Mutational analysis of a minibinder against an HNH nuclease domain-containing protein

The target is a bacterial HNH nuclease domain-containing protein.

Target sequence: MEQQIETDPSVNETDREAIVRARRGQGLFKQRVMRIETHCRITGVDNPSYLLASHCKPWRDSSNEERLNGENGLPLTPSIDLLFDRGFIGFEDSGNLIISPVAHKPSLQRMGLETKGTTNVGTFTDGQRQFLEFHRNAILLRVAR

Starting binder sequence: SRLEILRKLFRELLEAFEEVMKDPNDEKKIEKFLEALQEVREFLDEEDDDDDDEDFSEYRKLYEAIMIKFIIIEEEKARQ

Predicted structure:
């Protein structure tokens, strides 16, 4: 399938190069994230086939170096990735899970998240904390009132 | 064009999703699907925050719908 895109005559040369570059970057990023992280810190899933490499500082806000920095990512199962990417959850430097005040807590409980107490997922490296701070400040949804 | 690239990536994503729906426990099919999903997300995020093209907005909605459908499939598997 990947070879077919590279040879598809309906895709011009410039577009084909962009597709190849995106694929190379995505694969490299996940490899670098998985060198640092072994599992989804929320679900415990460690099978890479079920994990997405989620940027803490979003792709559009990242420099090219940051986009491929393994400390700028977490391996997350799809449901946790959706919550994280949408700003319904985040993490403190300590590893404490932050649940956005706008998140629907009964739905999060059904997904297995502890909403009543404090969940701690372990500490992060200094580099990871910088990107998680961006996420906390720019992506995590806060109470407007 | 960027729209032509997006259409090709979504074609691959939908093909991979159809394969997962045929065999929801096949780990290689799931891995291919999630790789395609990641690639589409990253392409949609790249330099499109200033773009008011309605086609890109519709693709963002489709991306989310596919993600949610996959999450539902995974939840149904866990109940069995």
């Amino acid at each position: 399938m990947e070879q077919q895109i590279e040879t598809d005559p309906s895709v011009n040369e410039t577009d084909r190069e962009a597709i190849v570059r995106a694929r190379r970057g995505q694969g490299l990023f996940k490899q670098r994230v998985m060198r640092i992280e072994t599992h989804c810190r929320i679900t415990g899933v460690d099978n890479p086939s079920y994990l997405l490499a989620s940027h803490c500082k979003p792709w559009r806000d990242s420099s090219n170096e940051e986009r491929l920095n393994g400390e700028n990512g977490l391996p997350l199962t799809p449901s946790i990735d959706l919550l994280f990417d949408r700003g319904f959850i985040g993490f403190e430097d300590s590893g404490n899970l932050i649940i956005s005040p706008v998140a629907h807590k009964p739905s999060l409980q059904r997904m297995g998240l502890e909403t009543k107490g404090t969940t701690n997922v372990g500490t992060f490296t200094d580099g990871q904390r910088q990107f998680l701070e961006f996420h906390r400040n720019a992506i995590l949804l806060r109470v407007a009132r | 064009s960027r729209l032509e690239i997006l259409r090709k990536l979504f074609r691959e994503l939908l093909e991979a999703f159809e394969e997962v729906m045929k065999d929801p426990n096949d780990e290689k099919k799931i891995e291919k699907f999630l790789e395609a999903l990641q690639e589409v997300r990253e392409f949609l995020d790249e330099e499109d925050d200033d773009d008011d093209d309605e086609d890109f907005s519709e693709y963002r909605k489709l991306y989310e719908a596919i993600m949610i459908k996959f999450i539902i499939i995974e939840e149904e598997k866990a109940r069995q």

None of these binders has been made or assayed, and all structures and binding effects are predictions.

1. E64Y is predicted to be beneficial and becomes the running best. In binder helix 4, Glu64 forms a salt bridge with target Arg86. Tyr64 instead lies against target Leu82 and Arg86 and hydrogen-bonds to Asp85, suggesting that a ring with a polar tip suits this mixed surface better than a charge alone.

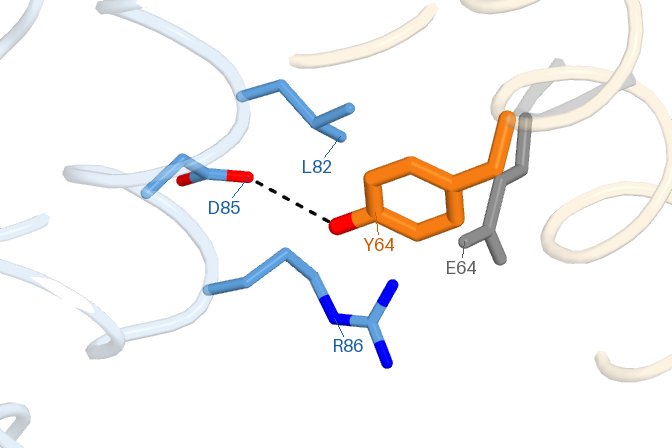
E64Y beside target Leu82, Asp85 and Arg86, with the old side chain gray, the new one orange and target residues blue. In every panel, a dashed line is a polar contact in that particular model; some don't hold up in repeat predictions, and the text doesn't count them.

2. K8I/E35D/E39V is predicted to be strongly beneficial and is carried forward. In helix 1, Ile8 keeps the lysine's contact with target Val11 and adds target Ile5 and Ile19. In helix 2, Val39 gives up a salt bridge to target Arg23 but rests against it and Gln26, while position 35 stays peripheral. Better hydrophobic burial is plausible, although no mutation is isolated.

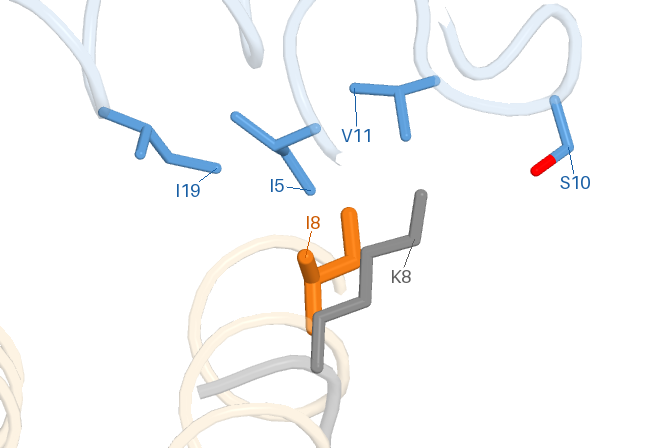
K8I with target Ile5, Ser10, Val11 and Ile19.

3. For L34P, the predicted effect is strongly deleterious. Leu34 sits among target Tyr50, Leu52 and Pro78, whereas proline only grazes Ser49 and Leu52. The binder shifts, and its Glu27 loses target Asn47 and Tyr50. Proline probably both removes packing and distorts helix 2.

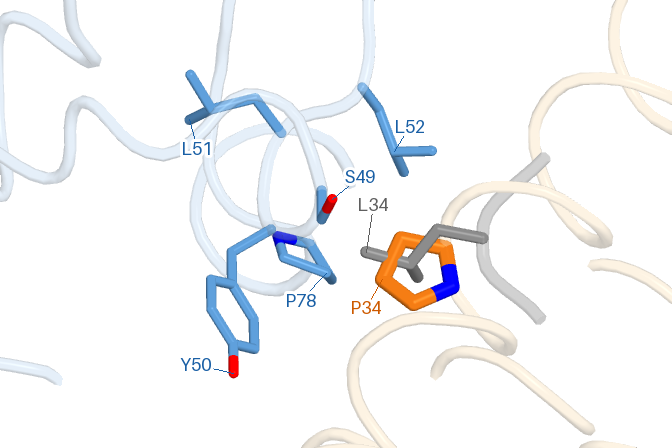
L34P with target Ser49, Tyr50, Leu52 and Pro78.

4. E27G/I30L/L37D/I71S is predicted to be strongly deleterious. In the running best, Glu27 and Ile30 meet target Tyr50, Leu37 lies near target Leu52, and Ile71 covers target Pro78, Ser79 and Leu82. The mutant cannot be placed reliably, so its contacts are unknown, but polar replacements may suit these largely nonpolar surfaces poorly.

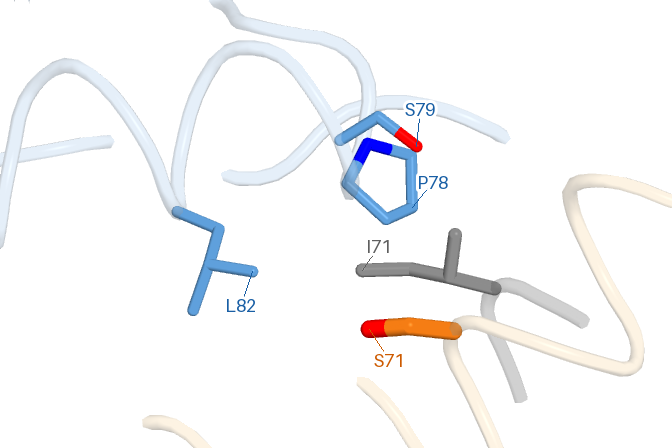
I71S with target Pro78, Ser79 and Leu82.

5. The prediction for E27L/L34I/D45E is deleterious. Along helix 2, Leu27 cannot keep the hydrogen bond to target Asn47, and Ile34 retains only target Leu52. The longer Glu45 loses target Arg60 and approaches the like charge of Asp85. Their separate costs cannot be resolved.

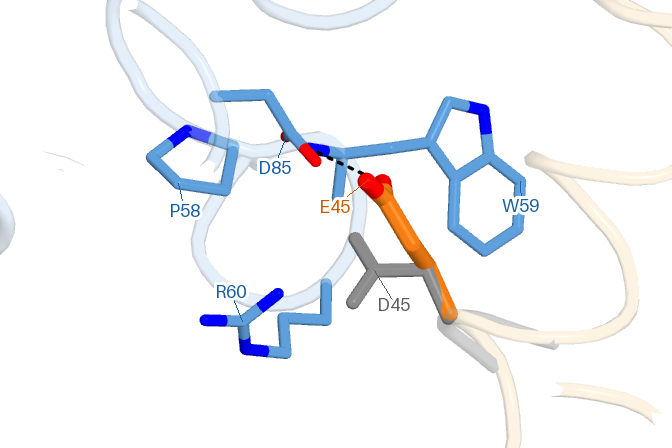
D45E with target Trp59, Arg60 and Asp85.

6. E4S is predicted to be neutral and is not kept. Glu4 in helix 1 scarcely reaches target Asp15; serine hydrogen-bonds to it, perhaps merely replacing a bond to water.

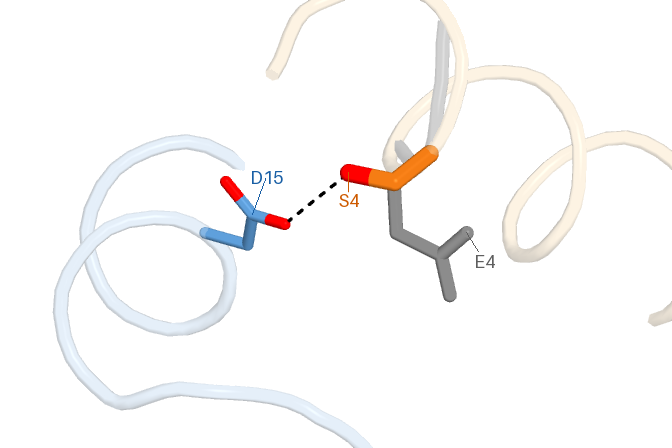
E4S with target Asp15.

7. S1E/E27D/I30L has a strongly deleterious predicted effect. The binder's first residue loses its backbone hydrogen bond to target Asp15, though Asp27 and Leu30 between them still engage target Asn47 and Tyr50. Elsewhere, Leu34 leaves target Pro78 and Asp45 loses its bonds to the target backbone, so small substitutions may alter how helix 2 sits.

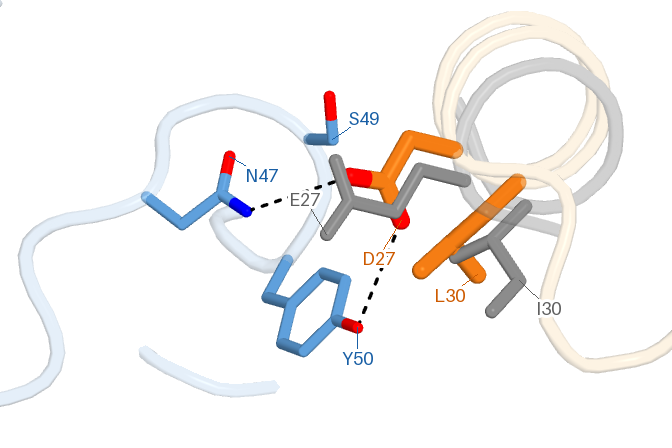
E27D/I30L with target Asn47, Ser49 and Tyr50.

8. L9K/E12Q/L34M/E42D is predicted to be deleterious. Met34 touches more of the target around Leu52 than leucine does, but the binder shifts. Positions 9, 12 and 42 release target Ile19, Arg23 and Trp59, respectively, and Ile8 leaves target Ile5 and Val11. Loosening of helix 1 may outweigh the local gain.

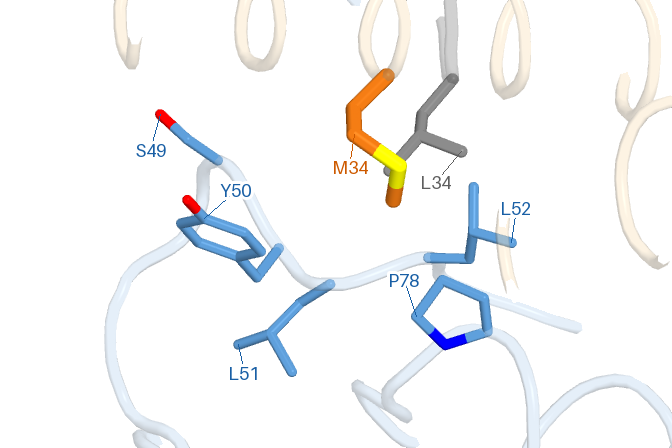
L34M with target Ser49, Tyr50, Leu51, Leu52 and Pro78.

9. D50N/Y64F/M67L, predicted to be neutral, leaves the running best unchanged. Phe64 loses the hydrogen bond to target Asp85 but still covers Leu82 and Arg86, which suggests that the ring matters more than the hydroxyl. Leu67 keeps target Pro78 and Leu82 while losing Asp81, and binder position 50 makes no lasting contact.

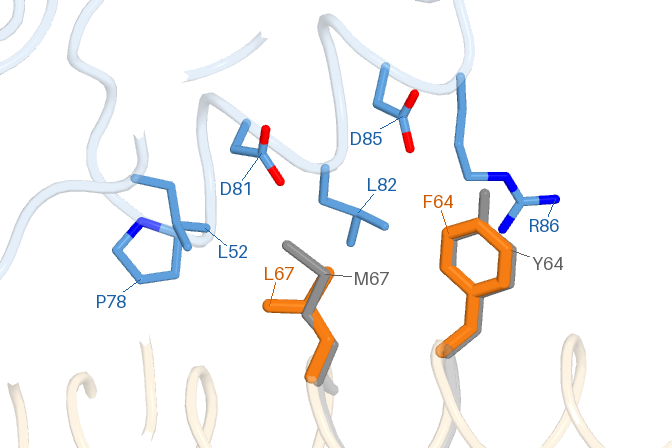
Y64F/M67L with target Pro78, Asp81, Leu82, Asp85 and Arg86.

10. With E31D/Q38M/Y64H/I71N, the predicted effect is deleterious. Met38 lacks the glutamine's hydrogen bond to the backbone of target Ala53, and both His64 and Asn71 lose target Leu82. A salt bridge from Asp31 to target Lys30 and a hydrogen bond from Asn71 to target Ser79 apparently fail to compensate.

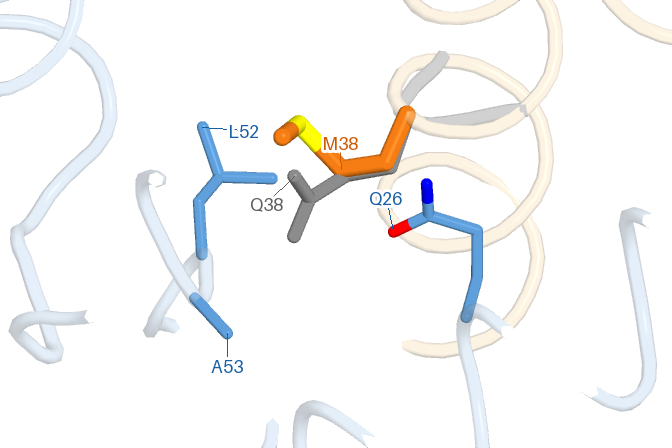
Q38M with target Gln26, Leu52 and Ala53.

11. I5F/Y64L/F70L/K77L is predicted to be strongly deleterious. The bulkier Phe5 adds target Ala18, but binder Ser1 loses its bond to target Asp15. Leu64 keeps only target Leu82, Leu70 still meets target Pro78, and Leu77 has no stable partner. Losing the ring at position 64 is one possible cause among several.

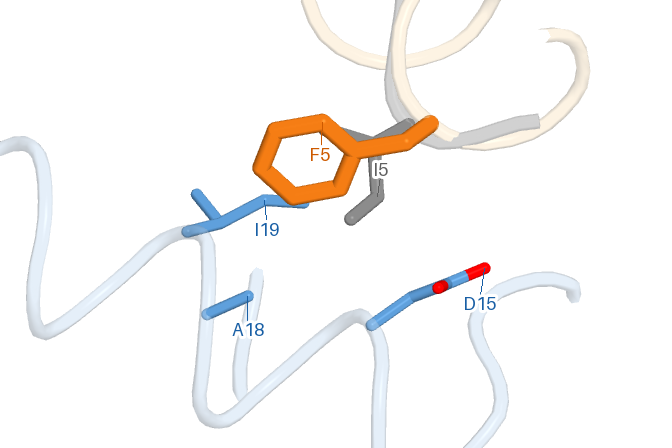
I5F with target Asp15, Ala18 and Ile19.

12. E4R/K32A/D45M is predicted to be neutral and is set aside. Arg4 gains a salt bridge to target Asp15, and position 32 remains off the interface. Met45 forfeits the aspartate's hydrogen bonds to the backbone of target Trp59 and Arg60. Either gain and loss cancel, or neither matters much.

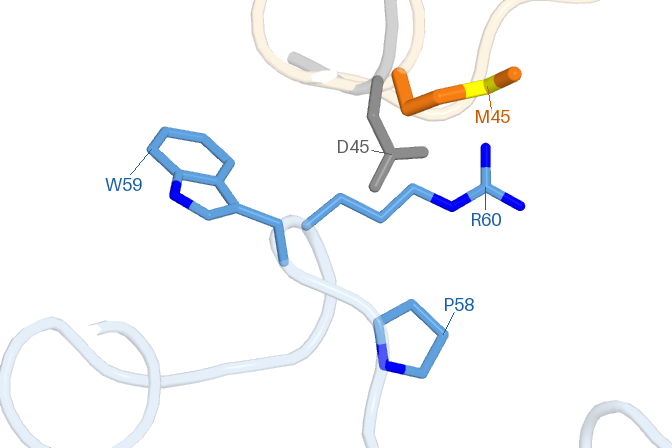
D45M with target Pro58, Trp59 and Arg60.

13. The predicted effect of I8D/I30R/D45P is deleterious. Binder Asp8 abandons nearly all the isoleucine's packing against target Ile5, Val11 and Ile19, as expected of a charge facing a hydrophobic patch. Arg30 keeps target Tyr50 and adds Ser49, while Pro45 only brushes target Arg60. The penalty cannot be assigned to one mutation.

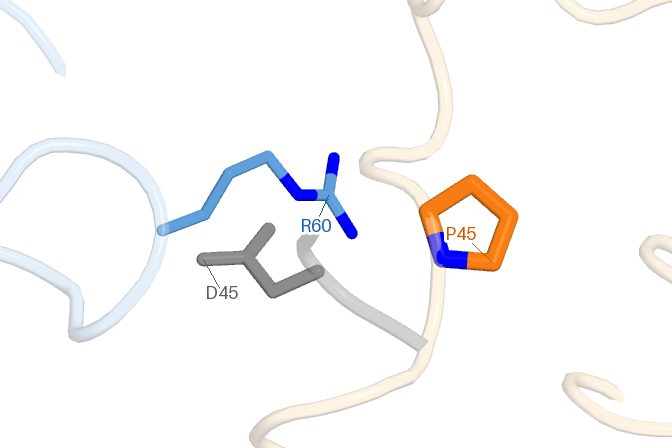
D45P with target Arg60, the old binder superimposed on the new pose.

14. E12D/E27K/D45S/D50E is predicted to be deleterious. Asp12 preserves the salt bridge to target Arg23 but no longer reaches target Ile5. Lys27 loses the hydrogen bond to target Asn47, Ser45 largely withdraws from target Trp59 and Arg60, and Glu50 stays unengaged. Several small losses may add up.

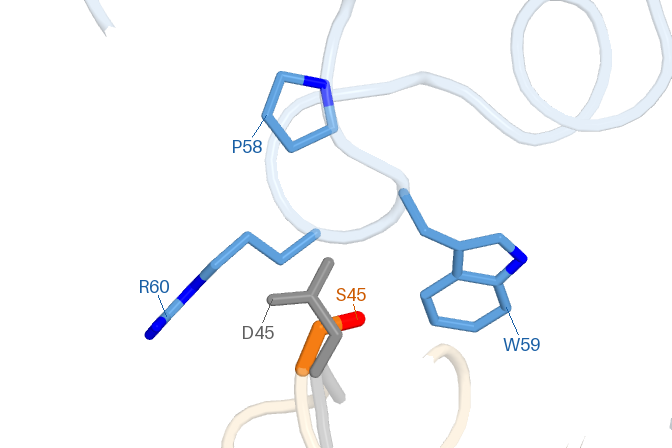
D45S with target Pro58, Trp59 and Arg60.

15. For E31K/E46S/E47V/E74F the prediction is neutral, and the running best stands. Lys31 and Ser46 maintain the contacts with target Ser49 and Trp59, respectively. Val47, in a binder loop, loses a backbone hydrogen bond to target Arg60, and Phe74 finds no steady partner. These glutamates appear dispensable.

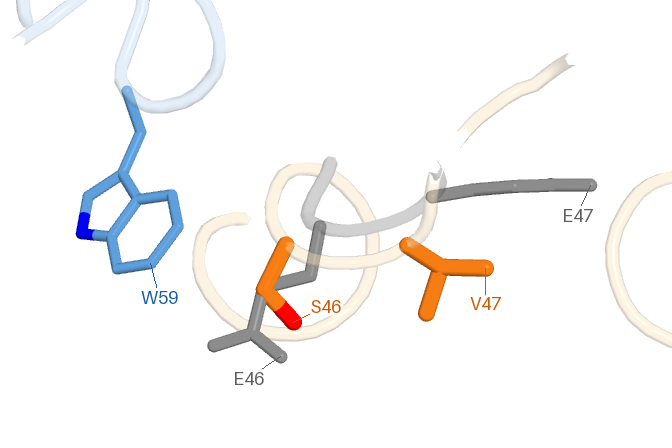
E46S/E47V with target Trp59.

16. R41K/E42Q/D49E/S57I is predicted to be beneficial and becomes the running best. In helix 2, Lys41 keeps the arginine's salt bridge to target Asp85 but not to Asp81, and Gln42 adds a hydrogen bond to target Gln26 while staying against Trp59. Positions 49 and 57 make no lasting contact, although binder Asp48 and Asp51 in helix 3 now pair with target Arg60. The gain may therefore be partly indirect.

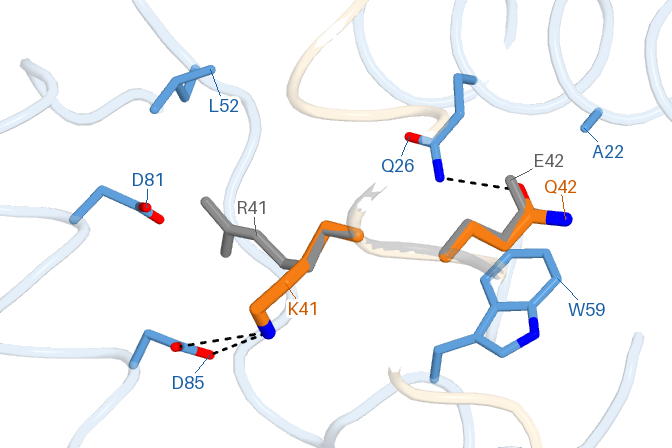
R41K/E42Q with target Gln26, Trp59, Asp81 and Asp85.

17. E18K is predicted to be neutral and is not retained. Neither side chain at this helix 1 position engages the target steadily, which probably explains the tolerance of charge reversal.

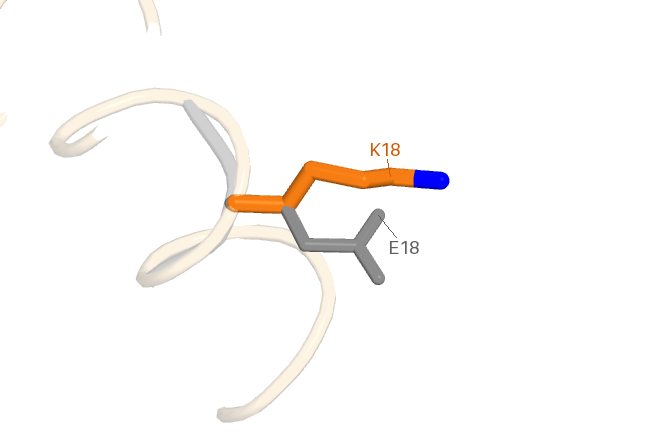
E18K, with no target residue close enough to draw.

18. L34I/K41M/E74Q has a neutral predicted effect and is not adopted. Ile34 again keeps only target Leu52, Met41 loses the salt bridge to target Asp85, and position 74 still skims target Tyr50. New contacts from binder Leu37 and Asp45 to target Leu52 and Trp59, respectively, may offset these losses.

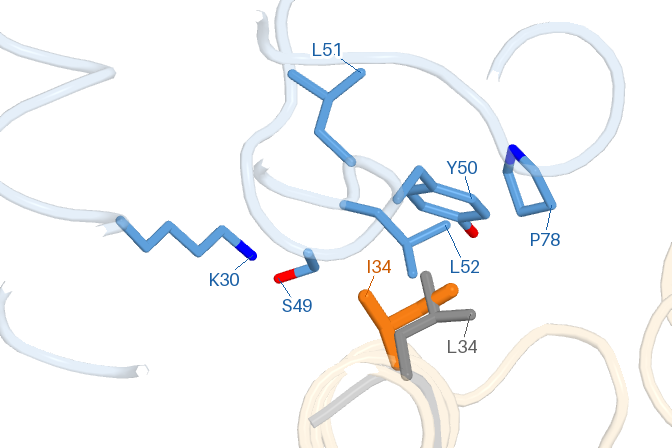
L34I with target Tyr50, Leu52 and Pro78.

The best design overall is that of trial 16. It carries K8I/E35D/E39V/R41K/E42Q/D49E/S57I/E64Y, a set predicted to be strongly beneficial relative to the start, and its interface is modelled with confidence.

Final binder sequence: SRLEILRILFRELLEAFEEVMKDPNDEKKIEKFLDALQVVKQFLDEEDEDDDDEDFIEYRKLYYAIMIKFIIIEEEKARQ

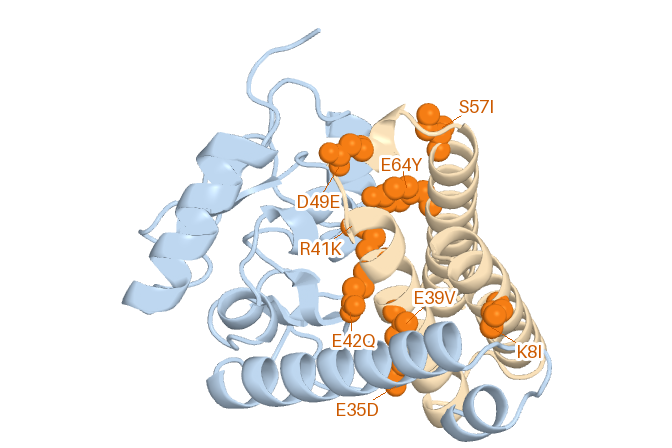
The final complex, with the target pale blue, the binder pale orange and side chains that differ from the start as orange spheres.

The predictions favor a binder that covers three nonpolar patches. Aliphatic residues at binder positions 5, 8 and 9 face target Val11 and Ile19; Ile30 and Leu34 cover the region of target Tyr50 and Leu52; and hydrophobic residues at 67, 70 and 71 meet target Pro78 and Leu82. Beside these, position 64 favors tyrosine, the only gain isolated by a single mutation, with phenylalanine apparently tolerated.

Around these patches, the favored design pairs binder Glu12, Glu27, Gln38, Lys41 and Gln42 with target Arg23, Asn47, the Ala53 backbone, Asp85 and Gln26, respectively. It also sets Val39 against target Arg23 and acidic residues near target Arg60. These preferences rest on combined mutations, and the charge at position 41 appears replaceable. The predictions argue most directly against proline at binder position 34, and more tentatively against replacing Glu27 or placing charged or polar side chains at positions 8, 9 and 71.